Q: How does a small helical binder grip a surface where aromatic rings sit among acidic side chains and polar loops? That is the problem at this site on a Cytophagales gamma-glutamylcyclotransferase.

The target: MKKQANYLFVYGTLMRGFNNPFAATLRKHSSFAGLGHFTGELYRISWYPGALYLPKSTTSVHGEVYKLIHFETLIEQLDLYEEIDSNEAQSLYIRREVPVMTERQEVISCWTYLYNQPVLAADLIPSGRFTA

The starting minibinder: SEEARRAFIDFLRRFIARLEDALARGQSERIARFSDSGLRFYRSLLDRATTRPMPERSLNFLSQQAFEQYVRFERLLRQ

A model of the two together, with the target as the first chain:
């Protein structure tokens, strides 16, 4: 059984290079564990991206893996930032575990915020990498 | 509530205008960095708040956080 650790995979505005209070909070309460990717598609929604987990996709979503030090406190704040709703259909994002392939060729189960609203094909980011 | 959402939108518009003004005035490098990163972030929140309903817990949380950042910004300007 793969170890369930308190890991978070981020692919958008929470990554290094983004300066906002929640990216800062993440960095303060976690340790950077490396780069990684999961199979799926990345979309430019507006000033922020959204990823879909698609295990049969030929494309990948690239990002950063963090080991959370204060998991429950941090994840509660991030859930509010990502607009998790008790009515799931209304949520901007949903939080799910996905298998992340790391740069060290290891698969780590990570929490990540998957986009939960409609996307447009024209908004696909073909590289799977969101930049500042 | 819609009243709280409208208040948040109005606050974000005012805060964004203050950040834009700070950049236009050529303030210190510290103020410029705060304003530049703040603009990207608060424009994102404004777009989200104006285009769809927000969960009440998120609205309350983000409103409080944004107000705290506004206070820090105002304090930075006085230095």
């Amino acid at each position: 059984m793969k170890k369930q650790a308190n890991y978070l995979f981020v692919y958008g505005t929470l990554m290094r290079g983004f300066n906002n209070p929640f990216a800062a909070t993440l960095r303060k309460h976690s340790s950077f564990a490396g780069l990684g990717h999961f199979t799926g598609e990345l979309y430019r929604i507006s000033w922020y991206p959204g990823a879909l987990y698609l295990p049969k996709s030929t494309t990948s979503v690239h990002g950063e893996v963090y080991k959370l030090i204060h998991f429950e406190t941090l994840i509660e704040q991030l859930d509010l930032y990502e607009e998790i709703d008790s009515n799931e259909a209304q949520s901007l994002y949903i939080r799910r575990e996905v298998p992340v392939m790391t740069e060290r060729q290891e698969v780590i189960s990570c929490w990540t915020y998957l986009y939960n609203q409609p996307v447009l094909a024209a908004d696909l980011i073909p590289s799977g990498r969101f930049t500042a | 509530s819609e009243e709280a959402r409208r208040a948040f939108i109005d606050f974000l518009r005012r805060f964004i205008a203050r950040l834009e003004d700070a950049l236009a005035r050529g303030q210190s490098e510290r103020i410029a960095r705060f304003s530049d990163s703040g603009l990207r972030f608060y424009r994102s929140l404004l777009d989200r708040a104006t285009t769809r309903p927000m969960p009440e817990r998120s609205l309350n949380f983000l409103s409080q956080q944004a107000f705290e950042q506004y206070v820090r910004f105002e304090r930075l300007l006085r230095q």

A: It has to cover the nonpolar patches while giving polar groups partners to replace water. The structures and binding changes here are all computed, not measured.

Q: True or false: the binder mutant p.Asp47Lys + p.Arg48Lys + p.Arg57Glu is predicted to bind less tightly than the start.

A: True. Originally, binder Asp47 hydrogen-bonds to target Ser46, while binder Arg48 and Arg57 form salt bridges with target Glu83 and Glu76. The mutant cannot be placed reliably, so disrupted charge pairing is only a plausible explanation.

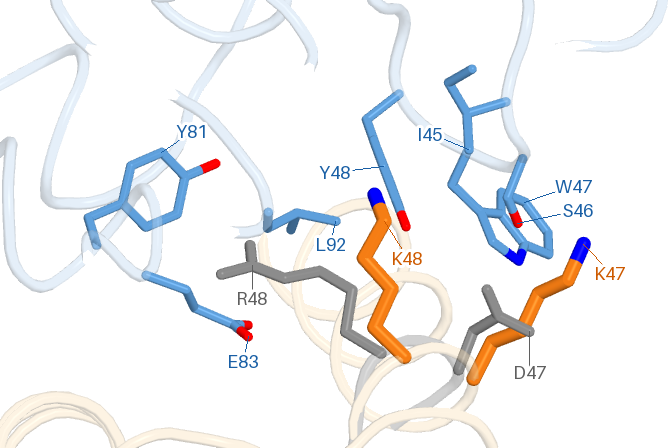
p.Arg48Lys and p.Asp47Lys, overlaid on the earlier pose near target Ser46, Tyr81 and Glu83, with old side chains gray, new ones orange and target residues blue. Throughout, dashed lines are the polar contacts of just the one model drawn; only those that persist from model to model count as bonds in the text.

Q: Relative to the start, is p.Ser35Asp a tighter or looser binder?

A: Much tighter, by prediction, and it becomes the current lead. Binder Ser35, in a loop, has no steady partner, whereas aspartate hydrogen-bonds to target Asn19. Its carboxylate probably suits that amide. Binder Arg40 also gains contact with target Trp47.

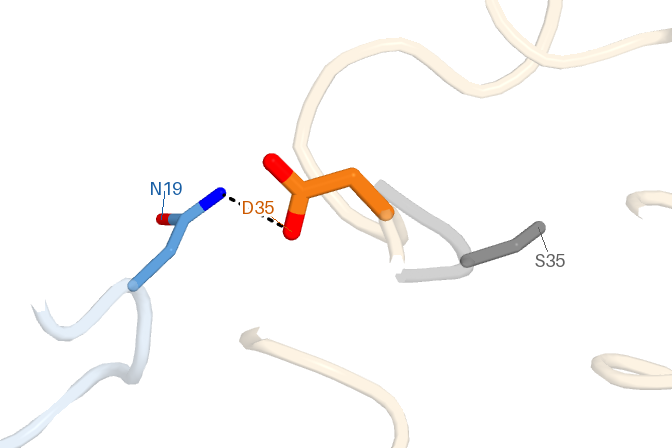
p.Ser35Asp beside target Asn19, with the earlier binder overlaid on the mutant's pose.

Q: How does p.Arg52Gly + p.Met54Leu + p.Gln69Lys look for binding?

A: Very poor: predicted binding deteriorates sharply. In the current lead, Arg52 bonds to the backbone of target Gln90, Met54 lies against target Glu83, and Gln69 meets target Pro21. No trustworthy pose emerges to show which change matters.

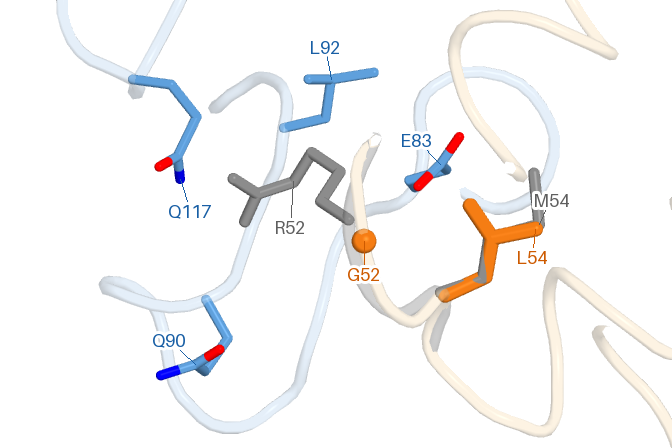
p.Arg52Gly and p.Met54Leu, overlaid on the earlier pose near target Glu83, Gln90 and Gln117.

Q: Does p.Arg52Leu + p.Pro55Val + p.Leu62Phe gain affinity?

A: No, modelled affinity falls greatly. It replaces the same binder arginine, a loop proline resting on target Glu83 and Asp85, and a leucine against target Phe22 and Tyr81. Its placement is uncertain, leaving the cause open.

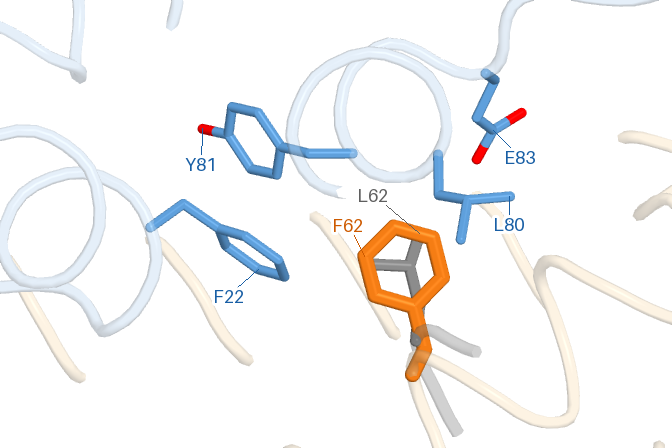
p.Leu62Phe near target Phe22 and Tyr81.

Q: Does p.Asp35Tyr hold the target more firmly than the current lead does?

A: No, far less firmly in the prediction. The hydrogen bond to target Asn19 disappears and the ring finds no steady contact. Neither serine nor tyrosine matches aspartate here, suggesting that a hydroxyl cannot stand in for the carboxylate.

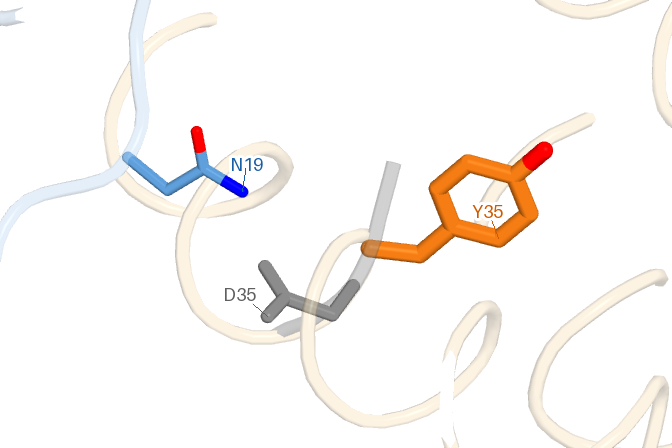
p.Asp35Tyr beside target Asn19.

Q: How does binding shift, if at all, with p.Gly38Ser + p.Arg40Gln + p.Ser44Gly?

A: Predicted binding shifts upward, making this the current lead. On binder helix 3, Ser38 adds a hydrogen bond to the backbone of target Asn19. Binder Gln40 bonds to the target backbone at Trp47, where arginine bonds at Ala132. Binder position 44 only grazes target Trp47 and Tyr48 either way. The new bonds may explain the gain, but no mutation earns individual credit.

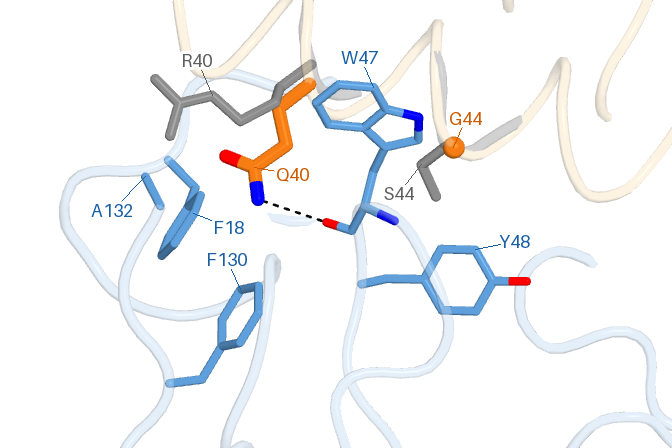
p.Arg40Gln and p.Ser44Gly near target Trp47, Tyr48 and Ala132.

Q: True or false: p.Leu62Phe alone binds less tightly than the current lead.

A: True, by a large predicted margin. Both side chains reach target Phe22 and Tyr81 from helix 4, but the mutant's Gln40 loses its bond to target Trp47, and its Arg43 loses contact with that residue. The bulkier ring may nudge the binder out of position.

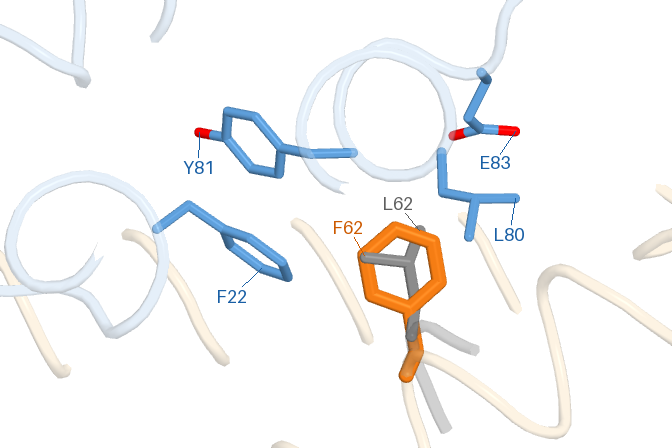
p.Leu62Phe among target Phe22, Leu80 and Tyr81.

Q: Is p.Leu45Phe + p.Met54Ile + p.Gln65Asn tighter or looser than the current lead?

A: Looser, as modelled. Binder Phe45 meets target Tyr81 more fully than leucine does, Ile54 keeps contact with target Glu83, and Asn65 touches target Pro21 as well as Phe22. These contacts do not explain the loss.

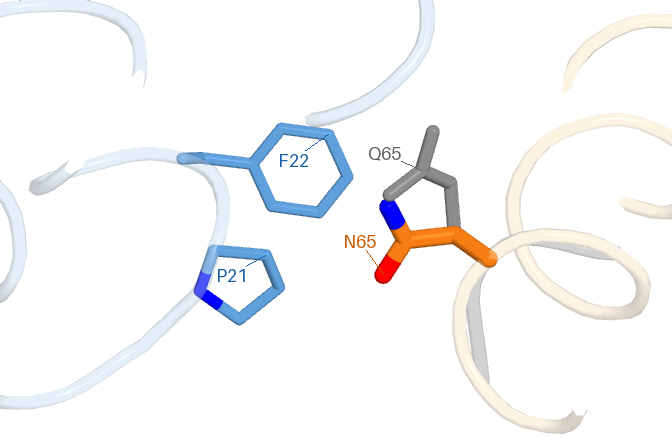
p.Gln65Asn beside target Pro21 and Phe22.

Q: How does p.Ala4Glu + p.Arg33Pro + p.Phe61Leu look?

A: Promising: predicted binding improves, and this becomes the current lead. Binder Arg33 only brushes target Asn19, whereas the Pro33 backbone hydrogen-bonds to it, perhaps because proline stiffens the loop. Binder Leu61 keeps phenylalanine's contacts with target Phe22, Gln77 and Leu80, and position 4, on helix 1, has no steady partner. Their contributions cannot be separated.

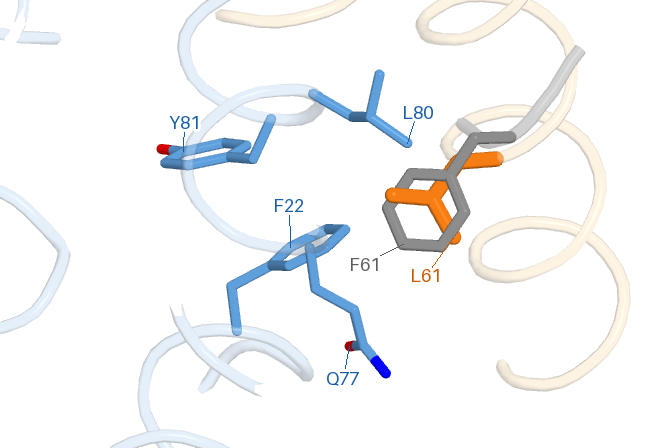
p.Phe61Leu among target Phe22, Gln77 and Leu80.

Q: Is p.Pro33Asn + p.Gln40Tyr + p.Arg48Phe a gain-of-affinity change?

A: No, computed affinity drops steeply. Binder Tyr40 adds a hydrogen bond to target Arg44, but Asn33 loses the bond to target Asn19. Binder Phe48 gives up arginine's salt bridge to target Glu83, its bond to the backbone of target Tyr81 and its surrounding packing. Losing that network is probably costly.

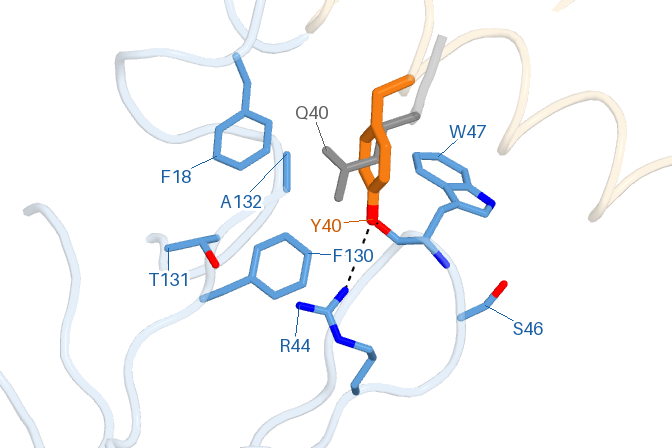
p.Gln40Tyr near target Arg44, Trp47 and Ala132.

Q: Does p.Thr51Ala + p.Arg57Lys + p.Phe67Ala leave the target bound more firmly?

A: No, about as firmly by prediction, so the current lead stays. Binder Lys57 still touches target Leu80 but lacks arginine's salt bridge to target Glu76, which therefore seems dispensable. Binder positions 51 and 67 make no steady contact before or after.

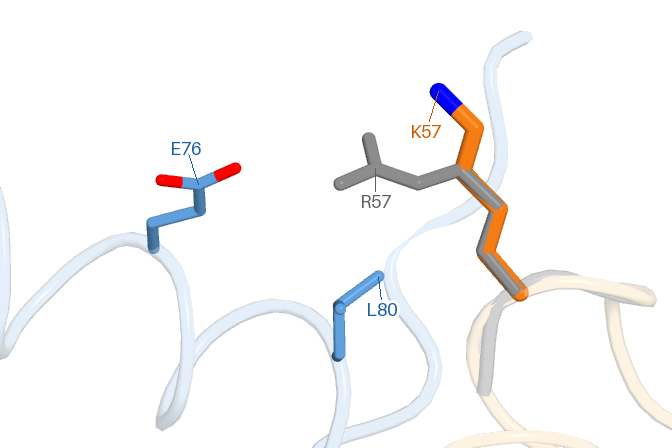
p.Arg57Lys near target Glu76 and Leu80.

Q: How does binding shift with p.Gly44Leu + p.Pro55Leu + p.Gln69Asn?

A: Far downward, in the model. Binder Leu44 now presses on target Tyr48, Leu55 keeps proline's partners, and Asn69 nearly loses target Pro21. Binder Arg48 switches its salt bridge from target Glu83 to Glu82. Added bulk one helical turn away, at position 44, may displace it.

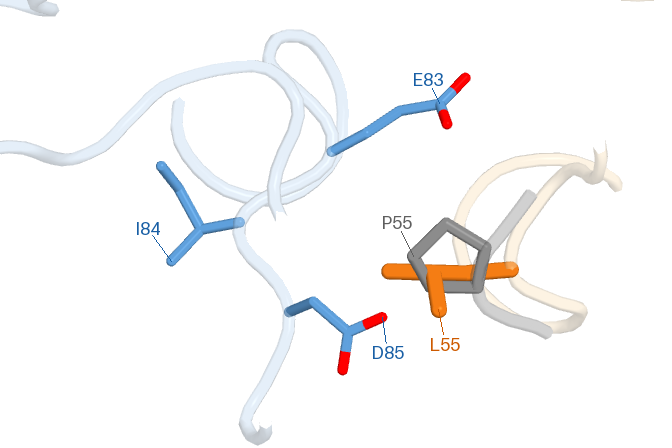
p.Pro55Leu beside target Glu83 and Asp85.

Q: True or false: p.Gln40Ile + p.Pro55Arg + p.Leu61Gly binds less tightly than the current lead.

A: True, it is predicted to bind less tightly. Binder Ile40 loses the bond to the backbone of target Trp47, and Gly61 gives up nearly all of leucine's packing. A new salt bridge from binder Arg55 to target Asp85 apparently cannot compensate.

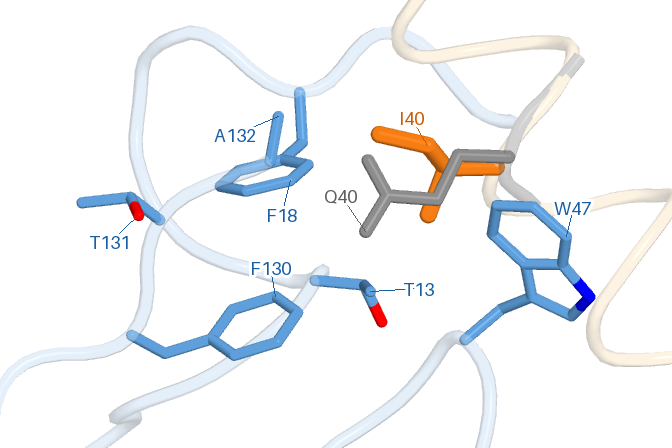
p.Gln40Ile near target Trp47 and Ala132.

Q: Is p.Phe41Met + p.Asp47Leu + p.Leu62Trp a tighter or looser binder?

A: Far looser, by prediction. In the current lead, Phe41 and Leu62 both cover target Phe22 and Tyr81, and Asp47 bonds to target Ser46. Tryptophan may crowd position 62 as phenylalanine seems to, but there is no dependable pose to check.

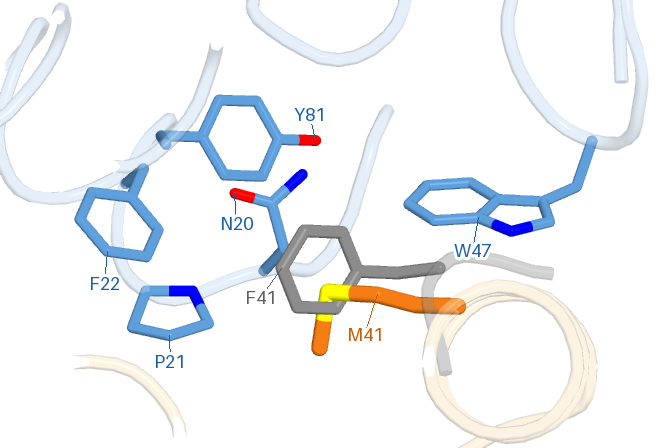
p.Phe41Met near target Pro21, Phe22 and Tyr81.

Q: How does p.Asp35Ser + p.Phe41Met + p.Arg52Phe look?

A: Poor: modelled binding deteriorates greatly. Binder Ser35 loses the bond to target Asn19, and Met41 no longer reaches target Tyr81. Binder Phe52 touches target Leu92 and Gln117 but cannot reproduce arginine's polar links to target Glu83 and Gln90. Any of these could contribute.

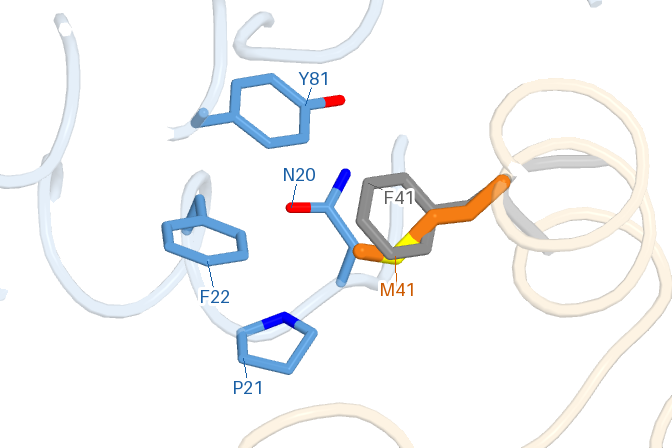
p.Phe41Met among target Asn20, Pro21, Phe22 and Tyr81.

Q: Is p.Val71Ala a gain-of-affinity mutation?

A: No, predicted affinity is essentially unchanged, and it is not kept. Neither side chain at this helix 4 position steadily contacts the target.

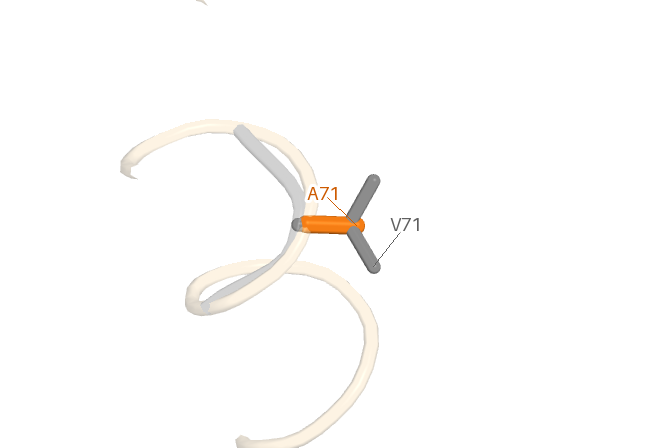
p.Val71Ala, with no target residue close enough to draw.

Q: Does p.Phe67Ala alone hold the target more firmly?

A: No, about as firmly in the model, so the current lead stands. This helix 4 position has no steady target partner with or without its ring.

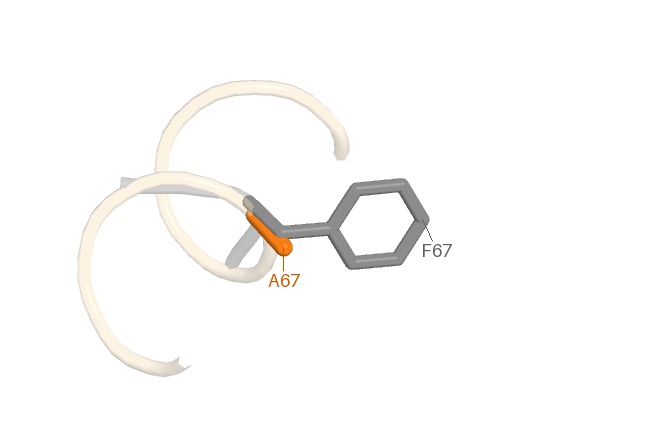
p.Phe67Ala, with no target residue near enough to show.

Q: Which design comes out best overall?

A: The one carrying p.Ala4Glu + p.Arg33Pro + p.Ser35Asp + p.Gly38Ser + p.Arg40Gln + p.Ser44Gly + p.Phe61Leu. It is predicted to bind far better than the start, with a confidently modelled interface.

Its sequence: SEEERRAFIDFLRRFIARLEDALARGQSERIAPFDDSSLQFYRGLLDRATTRPMPERSLNLLSQQAFEQYVRFERLLRQ

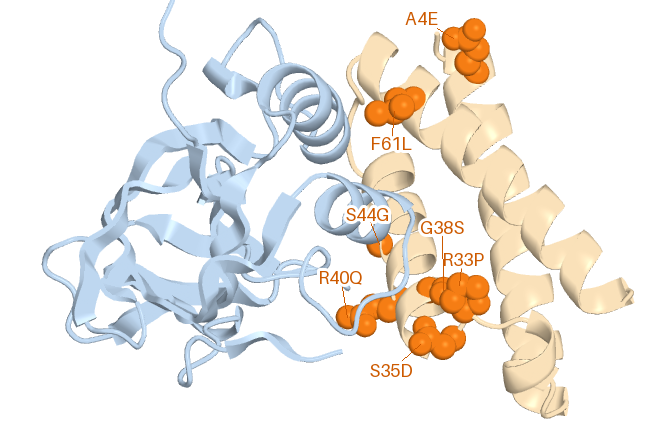
The whole final complex, with the target pale blue, the binder pale orange and side chains that differ from the start as orange spheres.

Q: What does this target want from a binder?

A: The predictions favor hydrogen bonds around target Asn19, most clearly from aspartate at binder position 35. Binder Pro33 and Ser38 join that network, and Gln40 bonds to the backbone of target Trp47, though these three are supported only in combinations.

They also favor covering target Phe22, Leu80 and Tyr81 with binder Phe41, Leu61 and Leu62, and facing target Glu83 with binder Arg48 and Arg52. Of these, only Leu62 is changed in isolation.

The clearest things to avoid in the binder are losing the carboxylate at 35 and putting an aromatic ring at 62. More tentatively, the predictions disfavor bulk at 44, glycine at 61 and replacing either of those arginines. A new local contact is no guarantee of better predicted binding when established ones are lost.